A Helical Minibinder for a TNase-like Domain

A protein surface that mixes nonpolar and charged groups poses a double problem: a binder must cover the former without stranding the latter away from water. The site on the TNase-like domain-containing protein from Comamonadaceae was such a surface, built from helices and adjoining loops. All structures and binding effects described here were computed, and none was measured.

Target sequence: MLRPLIFIVAVALSACGGGDGASFAPATGNTHCGVSVGTQRISGVVTSVHDGDTITVGGESIRLASIDAPELDQAYGLLSRAHLSAMVLGQTVTVAYAEKDRYDRVVGTVFKTDCAHVNQNMVWVGAAWYYEAFQCEIDIRQRQAYAAAQAQARAVQRGLWSAEALAPWVYRNGVDAKVPNSCPNGDAASL

Starting binder, 63 residues: SKKEKQRKELLEAKEELKKMEDRLIELYKKDPESEGNKEELMAAIESNAKVVEVLNKELKELE

Backbone model:
């Protein structure tokens, strides 16, 4: 019973109870460019691109949520960084996020001023992987969009898919990441 | 040297980008009636041109 209420997008509207001293309104009921995202924003010019999933905006280190780019010393790593640089370096973006990670980085979704979805575009061009291990941090529509972008890139062997690809988390850790089969709280079952 | 290693890596990255374009062209040739494949190829060519500009700027800084 409580699980179905959590997966309902309409729960975001019911979270507007009003009058209490505490608020809980993460990505539910909040959108940017039509995408359900965390409530915090950083907007500014991208001043550096470190690799294919890390940029600097407004003095903050931004980790692109939901994706994992090849390491700089991994195959396609320099191209991954070059793709992200071509998309955003010197341009104004909006970063939407909920919380910083344990390394004091903003983990967020990056949008250009025309609403181009930078994280998803990196997957679509074959410059980064969809990081399915963290799929429970985004809603089902976003999971489907990332998976479709990756499937299209694989089907045409775009970018890093033009050769035998090794996942960055395998390159770093030597093992595959565990992908959840279902998400606790707030998710409809995947079909 | 460190600059020579970095220059070699950037040149190899440009070559990889060309190989990727060639594969997309081959995919288009196998199914030219696919409007999706045509649009993807055209978008990839435009995106790759911007990536080449980034790589060329980095190469120039190493000269």
């Amino acid at each position: 019973m409580l699980r179905p209420l959590i997966f309902i997008v309409a729960v975001a509207l019911s979270a507007c109870g009003g009058g209490d001293g505490a608020s809980f309104a993460p990505a539910t009921g909040n959108t940017h460019c039509g995408v359900s995202v965390g409530t915090q924003r950083i907007s500014g010019v991208v001043t550096s691109v470190h690799d294919g999933d890390t940029i600097t905006v407004g003095g903050e280190s931004i980790r692109l949520a939901s994706i994992d780019a090849p390491e700089l010393d991994q195959a396609y790593g320099l191209l991954s960084r070059a793709h992200l640089s071509a998309m955003v370096l010197g341009q104004t973006v909006t970063v939407a996020y909920a919380e910083k990670d344990r390394y004091d980085r903003v983990v967020g979704t990056v949008f250009k001023t025309d609403c181009a979805h930078v994280n998803q575009n990196m997957v679509w061009v074959g410059a980064a992987w969809y990081y399915e291990a963290f799929q429970c941090e985004i809603d089902i529509r976003q999971r489907q969009a990332y998976a479709a972008a990756q499937a299209q890139a694989r089907a045409v062997q775009r970018g890093l898919w033009s050769a035998e690809a090794l996942a960055p988390w395998v390159y770093r850790n030597g093992v595959d990441a565990k992908v959840p089969n279902s998400c606790p709280n707030g998710d409809a079952a995947s079909l | 040297s460190k600059k020579e290693k970095q220059r070699k890596e950037l040149l190899e990255a440009k070559e990889e980008l060309k190989k990727m374009e060639d594969r997309l062209i081959e995919l288009y040739k196998k199914d030219p009636e696919s409007e999706g494949n045509k649009e993807e190829l055209m978008a990839a060519i435009e995106s790759n041109a911007k990536v080449v500009e980034v790589l060329n700027k980095e190469l120039k800084e190493l000269e």

The binder's first helix laid Ala13, Glu16 and Leu17 against target Leu79, and Leu24 and Leu27 against target Val156, while its Arg23 hydrogen-bonded to target Ser162. The second helix covered target Ala82 and its neighbours and formed salt bridges to target Arg81 and Arg158. Each round mutated the best design so far, called the template.

In round 1, the S47N+V51T mutant was predicted to bind less avidly than the template. On the binder's second helix, Ser47 had grazed target His83 and Val125, and Val51 had rested on target Ala82 and His83. The mutant could not be placed reliably. Threonine replaces a methyl of valine with a hydroxyl, which may have been costly to bury, but the two mutations were not separated.

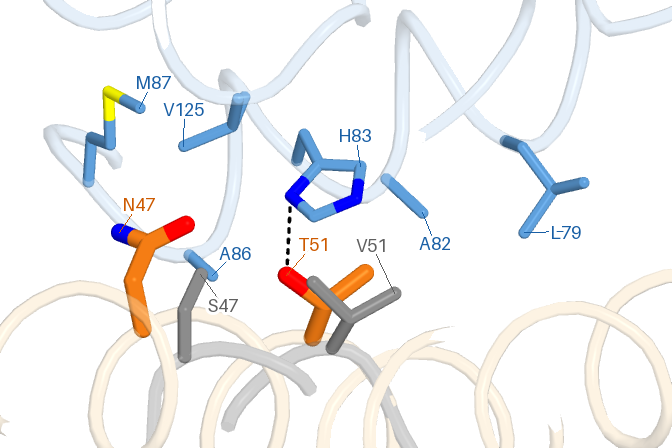
S47N+V51T near target Ala82, His83 and Val125, with old side chains gray, new ones orange and target residues blue. Each close-up shows one of several predicted models, with close polar atoms joined by dashes; only those that persist from model to model count as bonds in the text.

Carrying V51H, the modelled complex of round 2 appeared less stable than the template's. No dependable binding geometry emerged, but this single mutation showed that position 51 mattered in itself. A larger, polar ring probably fitted poorly where valine had met target Ala82 and His83.

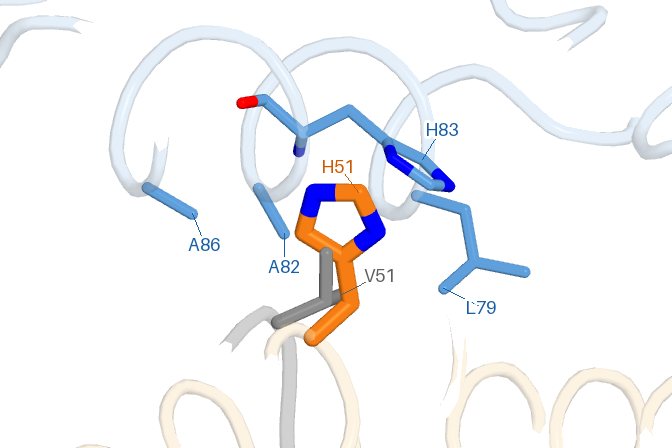
V51H laid onto the template's pose, near target Leu79, Ala82, His83 and Ala86.

In round 3, the A43G+V51K substitutions reduced predicted affinity. Binder Ala43 had lightly touched target Trp124, and the new contacts were uncertain. Glycine tends to destabilize helices, and lysine brought a long, charged chain to valine's packing site, so either could have contributed. The starting design remained the template.

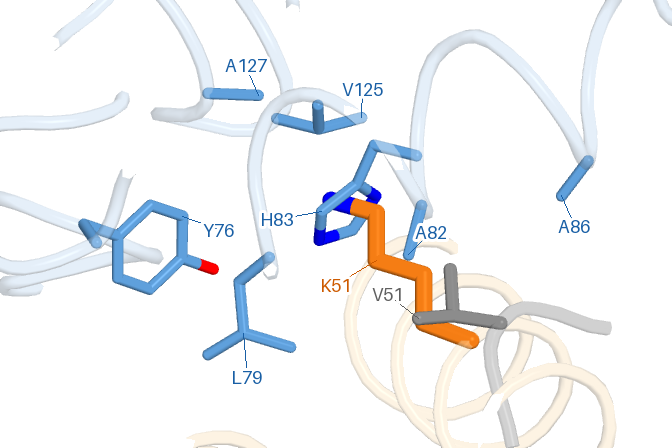
V51K laid onto the template's pose, near target Leu79, Ala82 and His83.

Against the template, the E40I variant of round 4 won on predicted affinity by a wide margin. Glu40, on the binder's second helix, had formed a salt bridge with target Arg158; isoleucine instead brushed target Gln152 and Val156. Binder Arg23 also stopped packing against target Ser162. Such light new contacts hardly explained the gain, but the salt bridge may not have repaid the cost of stripping water from glutamate. E40I was carried forward.

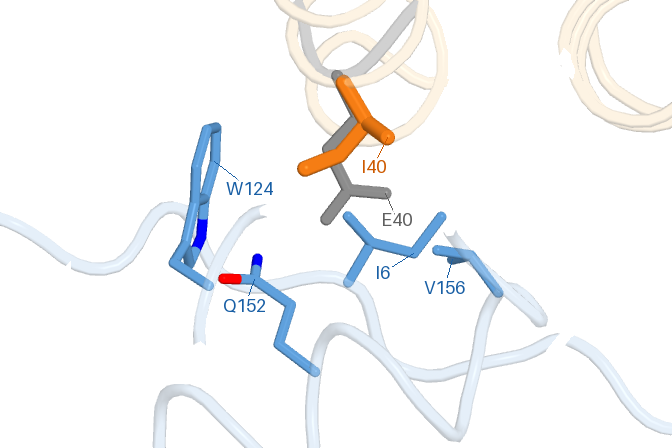
E40I, with the old binder laid onto the new pose, near target Trp124, Gln152 and Val156.

In round 5, the R23Y+E58W mutant was expected to bind far less avidly than the template. Binder Arg23 had by then settled against target Gln157, whereas tyrosine only skimmed that residue and Val156. On the second helix, tryptophan lay against target Arg81 and Ala82 but gave up the salt bridge from Glu58 to Arg81. Losing that charge pair was a plausible cause, although the tyrosine may have shared the blame.

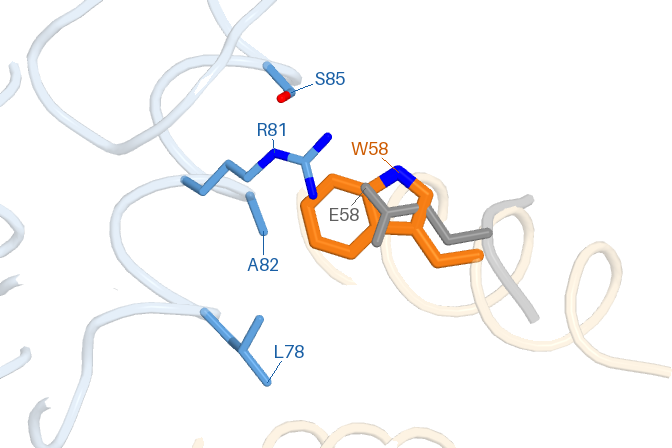
E58W beside target Leu78, Arg81, Ala82 and Ser85.

With E39D in round 6, the computed complex appeared about as stable as the template's. Neither acid at this second-helix position held a persistent contact with the target, so shortening the chain while keeping its charge presumably changed little. The template kept Glu39.

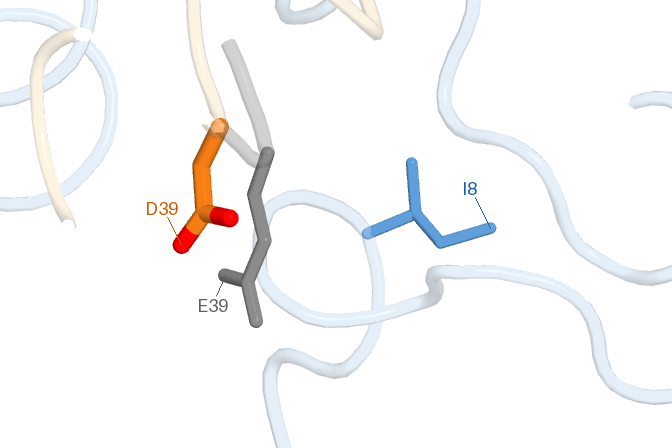
E39D shown with target Ile8.

The L27F substitution of round 7 was essentially neutral for predicted affinity and was not kept. Leucine and phenylalanine both reached from the first helix to target Val156, suggesting that the position had room for a ring but gained nothing from it.

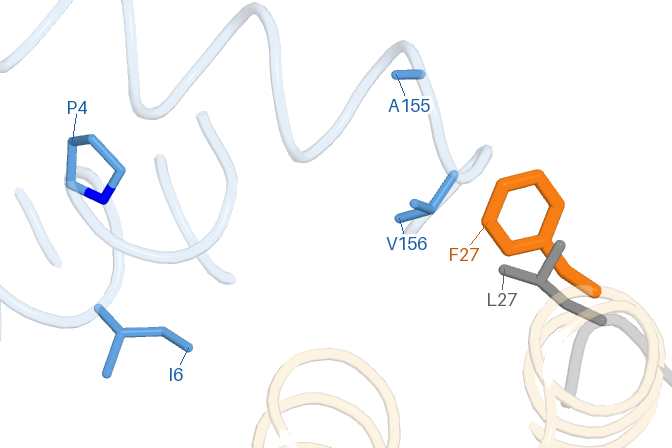
L27F beside target Ala155 and Val156.

In round 8, the N37L+A43D variant beat the template on predicted affinity. On the second helix, Asn37 had made no lasting contact, while leucine just reached target Val156. Binder Ala43, which in this template packed against target Trp124, became an aspartate that hydrogen-bonded to Trp124 and formed a salt bridge with target Arg158. A carboxylate suits both an indole NH and a guanidinium group, making it an attractive explanation, but neither mutation was tested alone. Both entered the template.

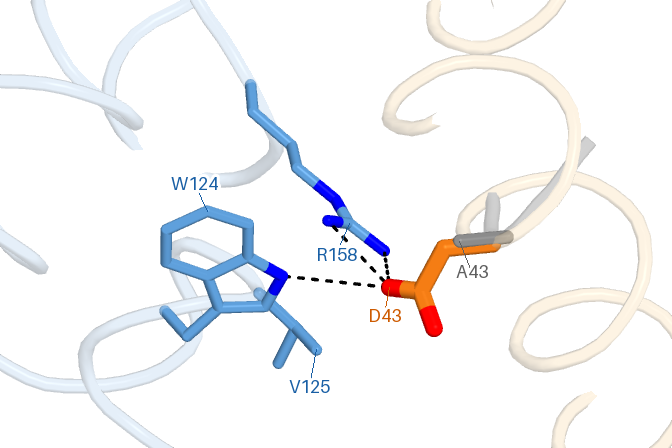
A43D beside target Trp124, Val125 and Arg158.

The L17V mutant of round 9 was predicted to bind much as the template did. Valine preserved the first helix's contact with target Leu79, so a smaller nonpolar group apparently sufficed. Leu17 stayed in the template.

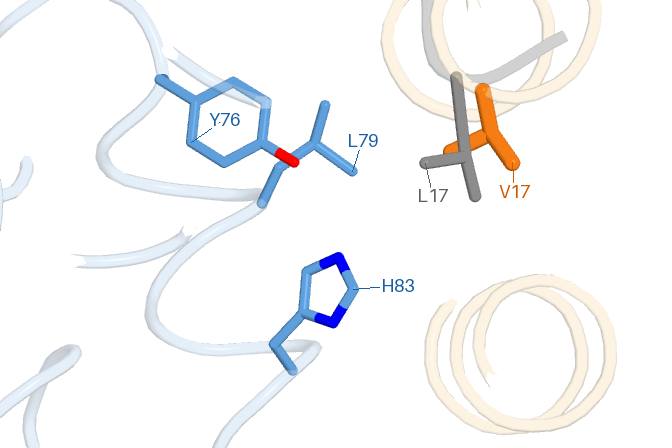
L17V near target Tyr76, Leu79 and His83.

Carrying N48Q, the modelled complex of round 10 appeared far less stable than the template's. Asn48, on the binder's second helix, had only grazed target His83, and the mutant had no well-defined placement. That slight contact did not account for so large a loss; perhaps there was no room for another methylene.

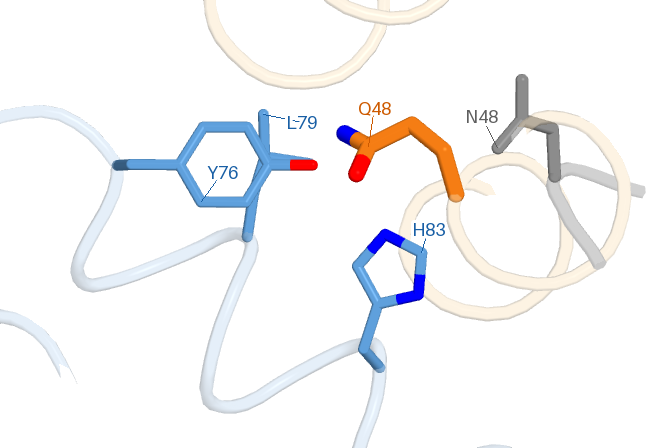
N48Q laid onto the template's pose, near target Tyr76, Leu79 and His83.

In round 11, the K50R substitution left predicted affinity about unchanged. Both basic side chains made only glancing contact from the second helix to target Ala86, consistent with a position at the rim. Binder Glu16 lost its packing against target Leu79 at no evident cost. The mutation was not retained.

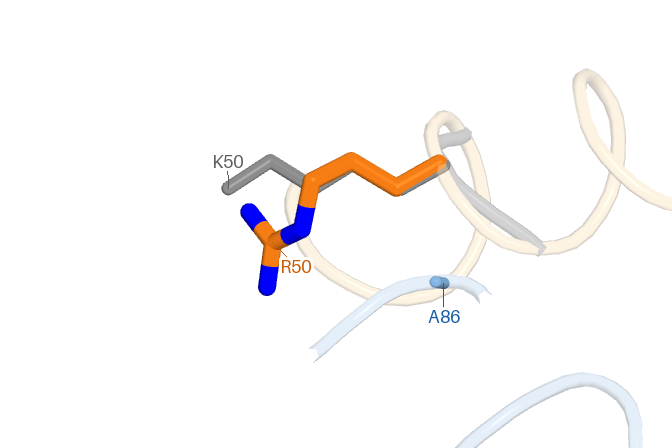
K50R beside target Ala86.

Against the template, the V51L+V54Q variant of round 12 lost heavily on predicted affinity. The two binder valines had together covered target Ala82, His83, Ser85 and Ala86, and their replacements could not be located with confidence. Small target side chains let a helix approach closely, so longer binder residues may have held it away, though their separate effects were unknown.

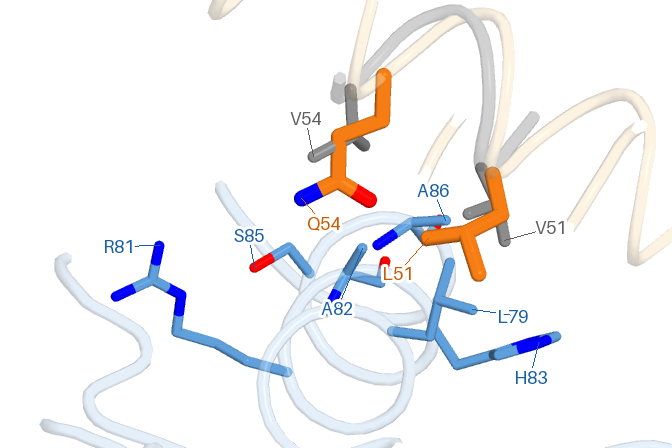
V51L+V54Q laid onto the template's pose, near target Ala82, His83, Ser85 and Ala86.

In round 13, the I40E mutant was expected to bind far less avidly than the template. Binder Ile40, by now packed against target Gln152 and Val156, reverted to a glutamate paired with target Arg158. Binder Asp43 lost its own bridge to that arginine, and Leu24 and Leu27 lost their hold on target Val156. The acid seemed to compete with Asp43 and unsettle a nonpolar cluster, a reading consistent with round 4.

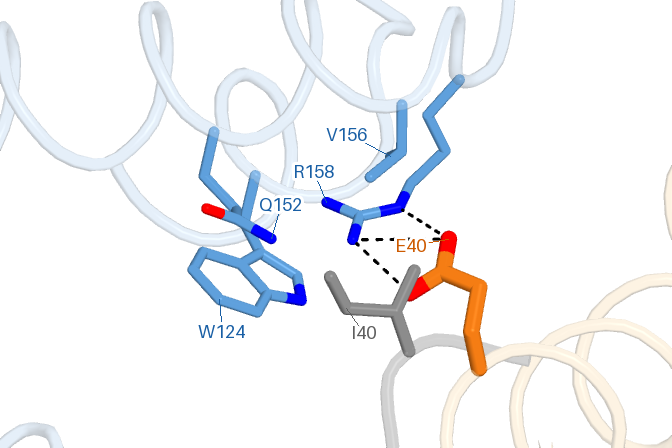
I40E among target Trp124, Gln152, Val156 and Arg158.

With A44K in round 14, the computed complex appeared much less stable than the template's. Ala44, on the binder's second helix, had lightly touched target Arg158; lysine brushed target His83, Val125 and Arg158. Meanwhile binder Ile40 lost its packing against target Val156, and binder Asp43 its salt bridge. Extra bulk and positive charge beside the arginine probably disturbed both neighbours.

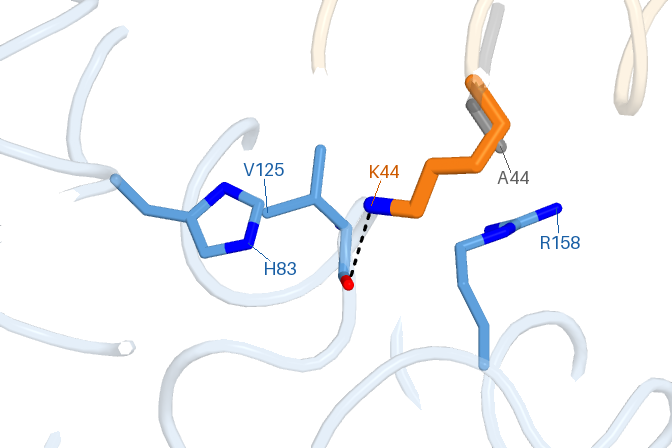
A44K beside target His83, Val125 and Arg158.

In round 15, the L24S+L55A substitutions sharply reduced predicted affinity. Leu24 on the binder's first helix had covered target Val156, and Leu55 on the second had covered target Ala82. No trustworthy arrangement was found for the mutant. Shortening both leucines presumably removed nonpolar contact from both patches, but neither mutation could be blamed alone.

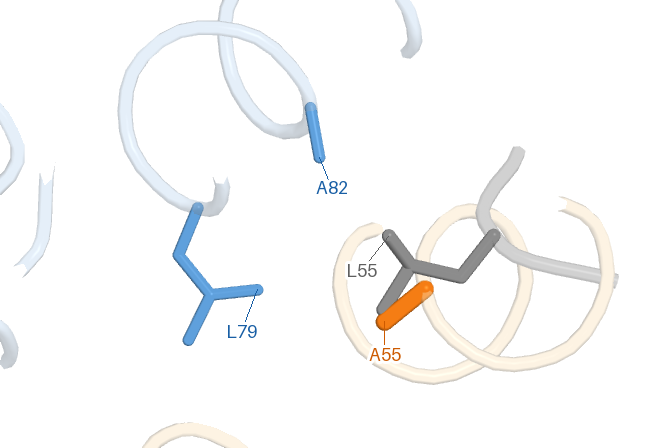
L55A beside target Leu79 and Ala82.

The best design overall was the template from round 8, carrying N37L+E40I+A43D. It was predicted to bind far better than the start, through a confidently modelled interface.

Final sequence: SKKEKQRKELLEAKEELKKMEDRLIELYKKDPESEGLKEILMDAIESNAKVVEVLNKELKELE

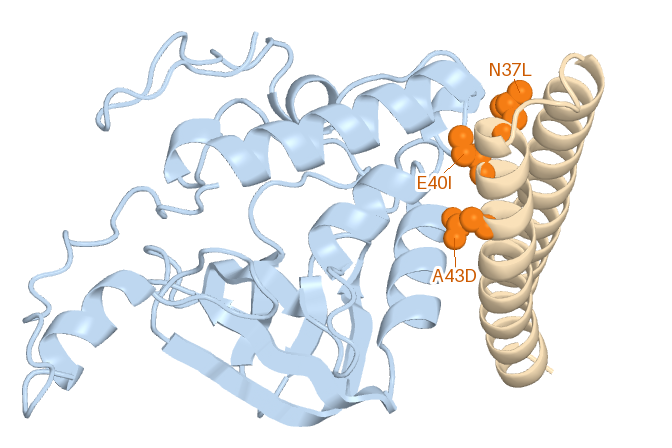
The whole final complex, with the target pale blue, the binder pale orange and the side chains of N37L+E40I+A43D as orange spheres.

The predictions favored a binder that covered the target's nonpolar patches closely. Around target Ala82, this meant the compact Val51 and Val54 together with Leu55; every variant that replaced Val51 fared worse. Around target Val156, it meant Leu24, leucine or phenylalanine at 27, and especially isoleucine rather than glutamate at 40. Target Leu79 accepted leucine or valine at binder position 17, while binder Met20, never varied, lay against target Tyr76, Gly159 and Ser162.

The favored design also placed its acids precisely: Asp43, introduced with Leu37, met target Trp124 and Arg158, and Glu58 met target Arg81. Binder Arg23 added a hydrogen bond to the backbone of target Ser162. Conservative exchanges at binder positions 39 and 50 made little difference. The predictions argued against lysine at 44, glutamine at 48, larger or more polar groups at 51, and the paired mutations that replaced Arg23 and Glu58 with aromatics or shortened Leu24 and Leu55.